# Designing a minibinder against sulfurtransferase complex subunit TusB

Target, TusB from Gammaproteobacteria: MSSFDTLHILNKSPEHPRAAQCLDLLSEGDALLLTENGVLLLSAGSLPAIGKVFALSPDVSARGVGNMVGNATLVGFGDMVSLSLQARRVISW

Starting binder: HETVKLKKETRLSVEVDGETYFFNAFLWEEGDVVAFWTGDEDEFVAELILRKGEPDPKSETIPDDEDYEKWEKVMKKIEKKARKFLKENQ

All structures and binding outcomes described here are computed predictions, not measurements.

## Design 1: Glu47 to Lys, Ser59 to Phe

What happens when the binder's Glu47 changes to Lys and Ser59 to Phe?

Result: The design ranks worse than the start, which remains the running best. The substitutions reverse a charge in strand 4 and add an aromatic ring to a loop. Neither binder is placed reliably on the target, so contacts cannot explain the drop.

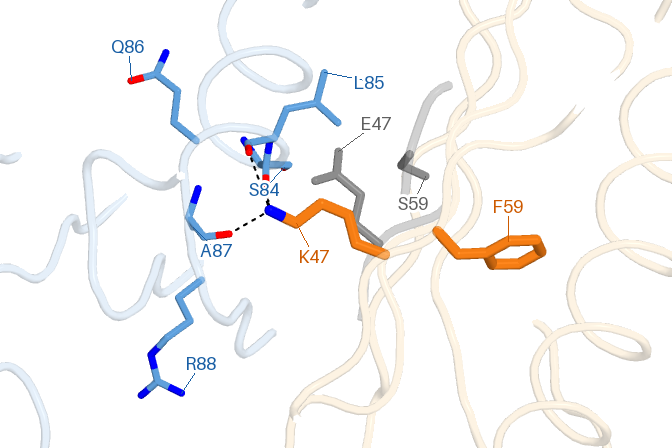
Glu47 to Lys and Ser59 to Phe, with old side chains gray, new ones orange and target residues Ser84 through Arg88 blue. Here and below, any dashes link polar atoms that lie close in one sampled model; only those that persist from model to model count as bonds in the text.

## Design 2: Phe26 to His, Glu43 to Lys

How does the start respond to changing Phe26 to His and Glu43 to Lys?

Result: It ranks about the same, and neither substitution is kept. With a more polar ring in strand 2 and a reversed loop charge, the binder's position remains uncertain.

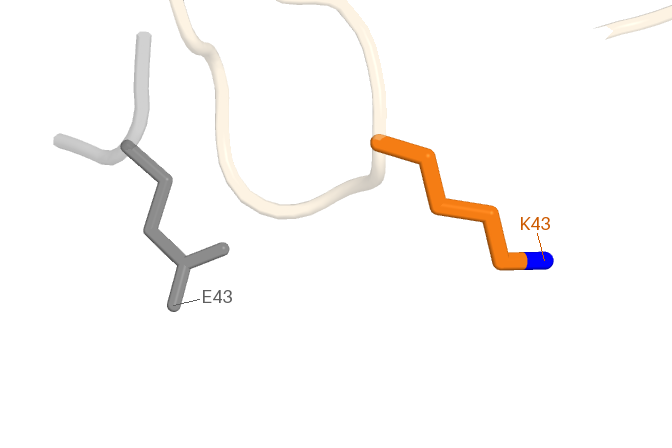
Glu43 to Lys, with the old binder overlaid on the new pose and no target residue near enough to draw.

## Design 3: Glu47 to Asp, Ile49 to Lys

What follows from changing Glu47 to Asp and Ile49 to Lys, both in strand 4?

Result: This is a poorer predicted binder than the start. The strand keeps its acidic group and trades a hydrophobic side chain for another charge, but there is no dependable pose to interpret.

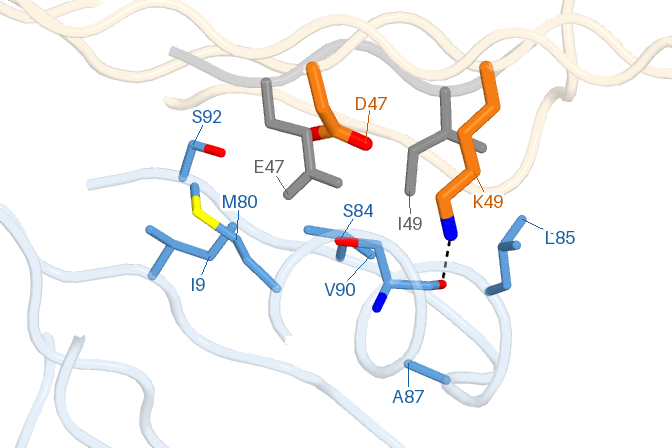
Glu47 to Asp and Ile49 to Lys, with target residues including Ser84, Val90 and Ser92.

## Design 4: Glu60 to Met, Asp64 to Leu

Does changing Glu60 to Met and Asp64 to Leu help or hurt?

Result: The design is expected to be a weaker binder than the start. Two acidic loop residues become hydrophobic, and the binding mode stays unresolved, leaving the cause unclear.

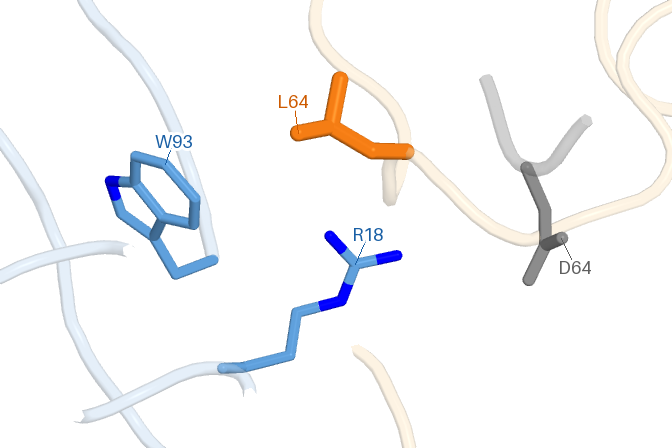
Asp64 to Leu near target Arg18 and Trp93, with the old binder overlaid on the new pose.

## Design 5: Glu47 to Arg, Lys58 to Ala

Where does a design with Glu47 to Arg and Lys58 to Ala rank?

Result: It ranks worse, so the start is still the running best. Strand 4 gains a positive charge and a loop loses one, again without trustworthy contacts to compare.

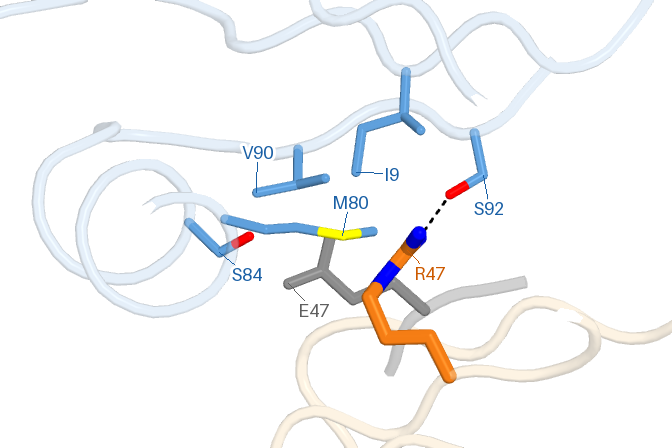
Glu47 to Arg, with target Ile9, Met80, Ser84, Val90 and Ser92.

## Design 6: Glu60 to Ser, Thr61 to Pro

What is the effect of changing loop neighbours Glu60 to Ser and Thr61 to Pro?

Result: The pair gives a poorer predicted binder than the start. Proline restricts the backbone and removes a hydrogen bond donor, but the modelled complex is too uncertain to show whether that matters.

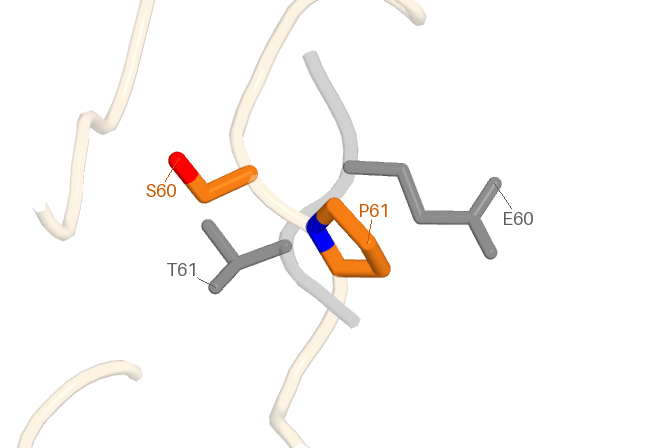
Glu60 to Ser and Thr61 to Pro, with the old binder overlaid on the new pose and no target residue within drawing range.

## Design 7: Glu47 to Thr, Arg51 to Val

How does the binder fare with Glu47 to Thr and Arg51 to Val?

Result: It ranks better and becomes the running best. Unlike the start, it has a well-defined predicted pose. Binder Thr47 rests against target Val90 and hydrogen bonds to target Ser92 through both backbone and side chain. Binder Val51, in a loop, makes no consistent contact.

Threonine suits strands, and this site may prefer a small, neutral side chain to charged Glu, Lys, Asp or Arg. However, no design isolates that substitution.

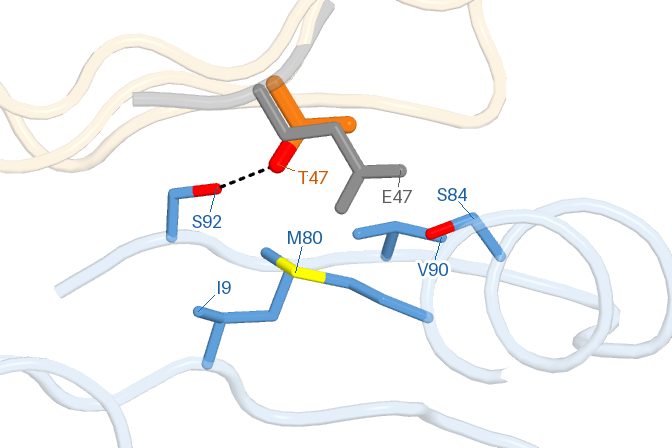
Glu47 to Thr, with target Ile9, Met80, Ser84, Val90 and Ser92.

## Design 8: Trp28 to Thr, Val45 to Gly

What happens when two side chains shrink, Trp28 to Thr and Val45 to Gly?

Result: This is a far better predicted binder than design 7, and both substitutions carry forward. In strand 2, Trp28 lies against target Leu85, whereas Thr28 only grazes target Val81 and Leu85. In the loop, Val45 packs against target Asn11, Ser92 and Trp93, whereas Gly45 makes little contact.

Binder Asp32 and Val34 now reach target Leu85, and the binder's Gly39 backbone hydrogen bonds to target Glu36, although binder Asp65 loses its salt bridge to target Arg18. Removing bulk may let neighbouring residues settle closer.

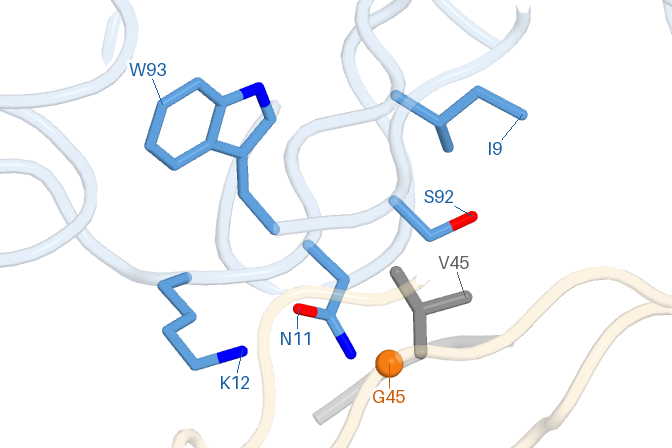
Val45 to Gly, with target Ile9, Asn11, Lys12, Ser92 and Trp93.

## Design 9: Lys58 to Ile, Glu60 to Asp

Do Lys58 to Ile and Glu60 to Asp shift the ranking?

Result: The ranking is essentially unchanged, and design 8 stays the running best. Ile58 cannot make the lysine side chain's hydrogen bonds to the target backbone at Ser84, Leu85 and Ala87. It does keep the backbone pairing with target Val90 and adds one with Arg88, while binder Asp60 preserves the pairing with target Val90 and Ser92. Gains and losses, here and elsewhere, may cancel.

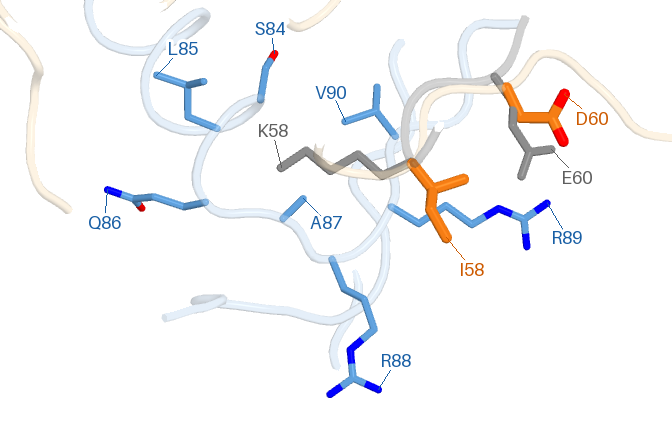
Lys58 to Ile and Glu60 to Asp beside target residues Ser84 through Val90.

## Design 10: Gly39 to Arg, Asp42 to Gln

What comes of changing Gly39 to Arg and Asp42 to Gln in one loop?

Result: Binding is expected to be weaker than for design 8. Arg39 loses glycine's backbone hydrogen bond to target Glu36. Binder Asp42 hydrogen bonds to target Ser13 and touches His16, but Gln42 merely brushes target Lys12. Either loss could contribute.

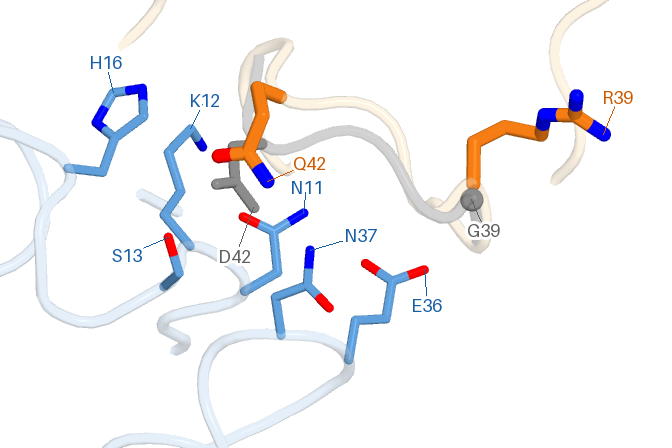
Gly39 to Arg and Asp42 to Gln, with target residues including Lys12, Ser13, His16 and Glu36.

## Design 11: Phe26 to Ile, Thr28 to Phe

How do Phe26 to Ile and Thr28 to Phe, both in strand 2, affect the design?

Result: It ranks far worse than design 8 and no longer has a reliable pose. The ring covering target Phe77 and Val81 is gone, and bulk returns where threonine only skims target Val81 and Leu85. Lost hydrophobic packing, crowding or both may be responsible.

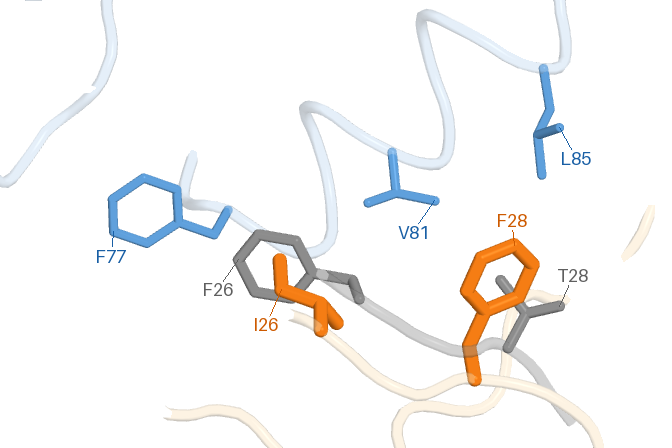
Phe26 to Ile and Thr28 to Phe, with target Phe77, Val81 and Leu85.

## Design 12: Trp37 to Leu, Asp42 to Tyr

Where do Trp37 to Leu and Asp42 to Tyr leave the binder?

Result: It is expected to be a stronger binder and replaces design 8 as the running best. In strand 3, Leu37 makes only glancing contact, as tryptophan does. Tyr42 exchanges aspartate's contacts with target Ser13 and His16 for a hydrogen bond from its own backbone to target Lys12.

Binder Thr3, Leu6 and Phe36 gain packing against target Asp79, Gly78 and Ser84, respectively, while binder Ile62 and Pro63 lose contacts. The benefit may come from this wider adjustment, since the tyrosine ring has no clear partner.

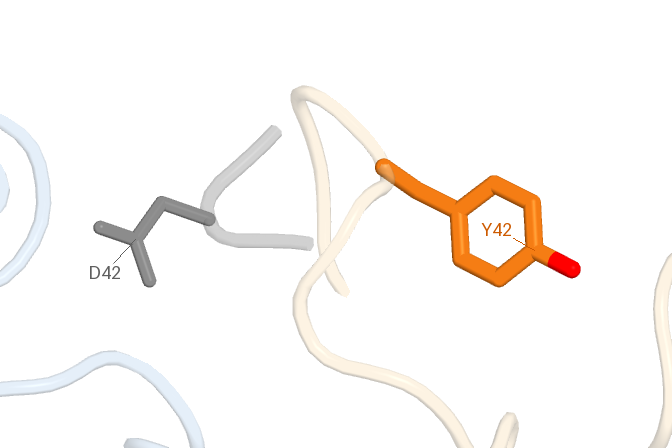
Asp42 to Tyr, with the old binder overlaid on the new pose and no target residue near enough to draw.

## Design 13: Glu43 to Arg, Phe44 to Ala

What do the loop substitutions Glu43 to Arg and Phe44 to Ala do?

Result: They make a poorer predicted binder than design 12. Both original residues touch the target only lightly, as does Ala44, and Arg43 gains a backbone hydrogen bond to target Lys12. However, binder Gly39 and Asp40 lose contacts with target Asn11, and Asp40 loses its hydrogen bond to target Asn37. That may outweigh the contacts regained by binder Ile62 and Pro63.

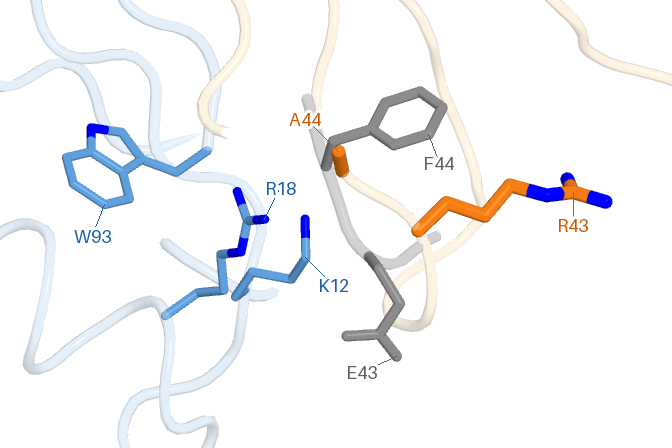
Glu43 to Arg and Phe44 to Ala, with target Lys12, Arg18 and Trp93.

## Design 14: Gly39 to Leu, Ser59 to Trp

How does enlarging two loop residues, Gly39 to Leu and Ser59 to Trp, turn out?

Result: The design ranks worse than design 12. Leu39 lacks glycine's backbone hydrogen bonds to target Asn11 and Glu36, and binder Asp40 loses its hold on target Asn11 and Asn37. Trp59 loses serine's faint contact with target Val90 and finds no stable partner. Together with design 10, this suggests that position 39 benefits from glycine's small size or flexibility.

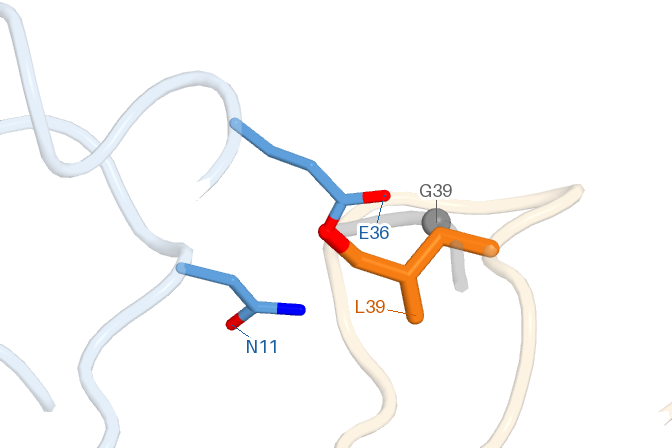
Gly39 to Leu beside target Asn11 and Glu36.

## Design 15: Glu2 to Lys, Val34 to Lys

What is the outcome of changing Glu2 to Lys and Val34 to Lys?

Result: This is expected to be a far weaker binder than design 12. In strand 3, Val34 sits against target Val81 and Leu85. Lys34 reaches target Met80, Val81 and Ser84, hydrogen bonding to the serine, but placing a charge in this largely hydrophobic patch is probably costly.

Lys2 may also contribute, as it loses glutamate's slight contact with target Ser82 and Gln86, while binder Thr3 and Val4 lose interactions with the same helix.

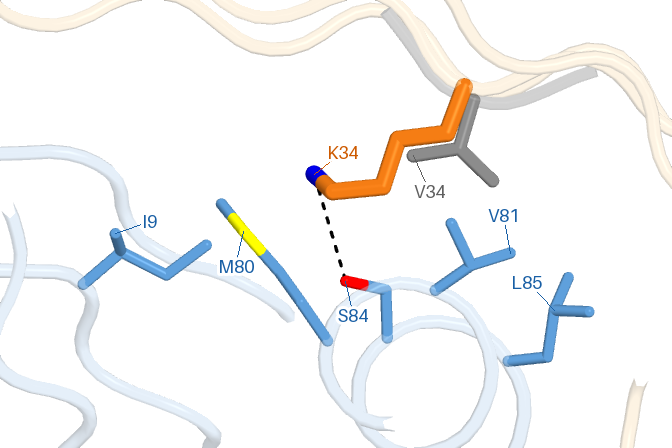
Val34 to Lys, with target Ile9, Met80, Val81, Ser84 and Leu85.

## Design 16: Ala46 to Glu, Lys58 to Thr

How does a design with Ala46 to Glu and Lys58 to Thr compare?

Result: It ranks far worse than design 12. Position 46, in strand 4, only grazes target Ser92 either way. Thr58 keeps its contacts with target Arg88 and Val90 but loses lysine's hydrogen bonds to the target backbone at Ser84, Leu85 and Ala87. Binder Thr61 also loses its bond to target Arg18.

Ile58 gives up the same lysine bonds in design 9 without an overall penalty, so their loss is an incomplete explanation. Threonine lacks isoleucine's extra backbone pairing, and the charge on binder Glu46 may also matter.

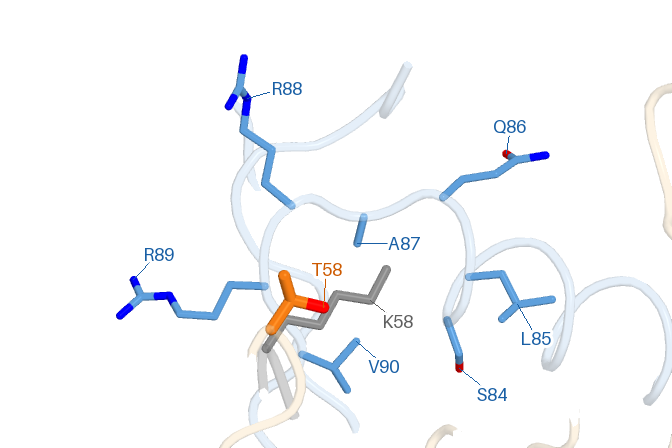
Lys58 to Thr beside target residues Ser84 through Val90.

## What the predictions favor

Design 12 is the overall best and ranks far better than the start, with a confidently predicted interface. It carries Trp28 to Thr, Trp37 to Leu, Asp42 to Tyr, Val45 to Gly, Glu47 to Thr and Arg51 to Val.

Final binder: HETVKLKKETRLSVEVDGETYFFNAFLTEEGDVVAFLTGDEYEFGATLILVKGEPDPKSETIPDDEDYEKWEKVMKKIEKKARKFLKENQ

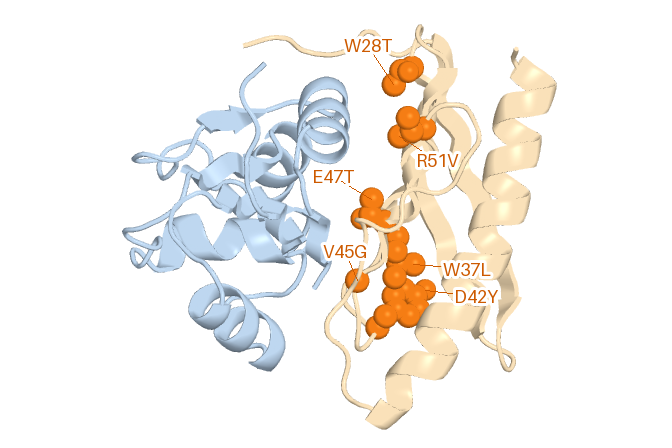
The final complex, with the target pale blue, the binder pale orange and side chains that differ from the start as orange spheres.

The predictions favor hydrophobic cover for the target helix bearing Phe77, Val81 and Leu85, supplied by binder Val4, Leu6, Phe26, Val34 and Phe36. They also favor backbone pairing of binder Lys58 and Glu60 with the target strand at Val90 and Ser92. Their side chains add hydrogen bonds at the helix end and a salt bridge to target Arg89, respectively, although Ile58 with Asp60 is tolerated.

Elsewhere, the better-ranked binders use small residues. Thr28 and Gly45 appear to leave room, Thr47 hydrogen bonds to target Ser92, and Gly39 and Asp40 engage target Asn11, Glu36 and Asn37.

Because the substitutions come in pairs, advice on single positions is an inference. With that limit, the predictions argue against charge at binder positions 34 and 47, bulk at 28, 39 and 45, and removing the aromatic ring at 26.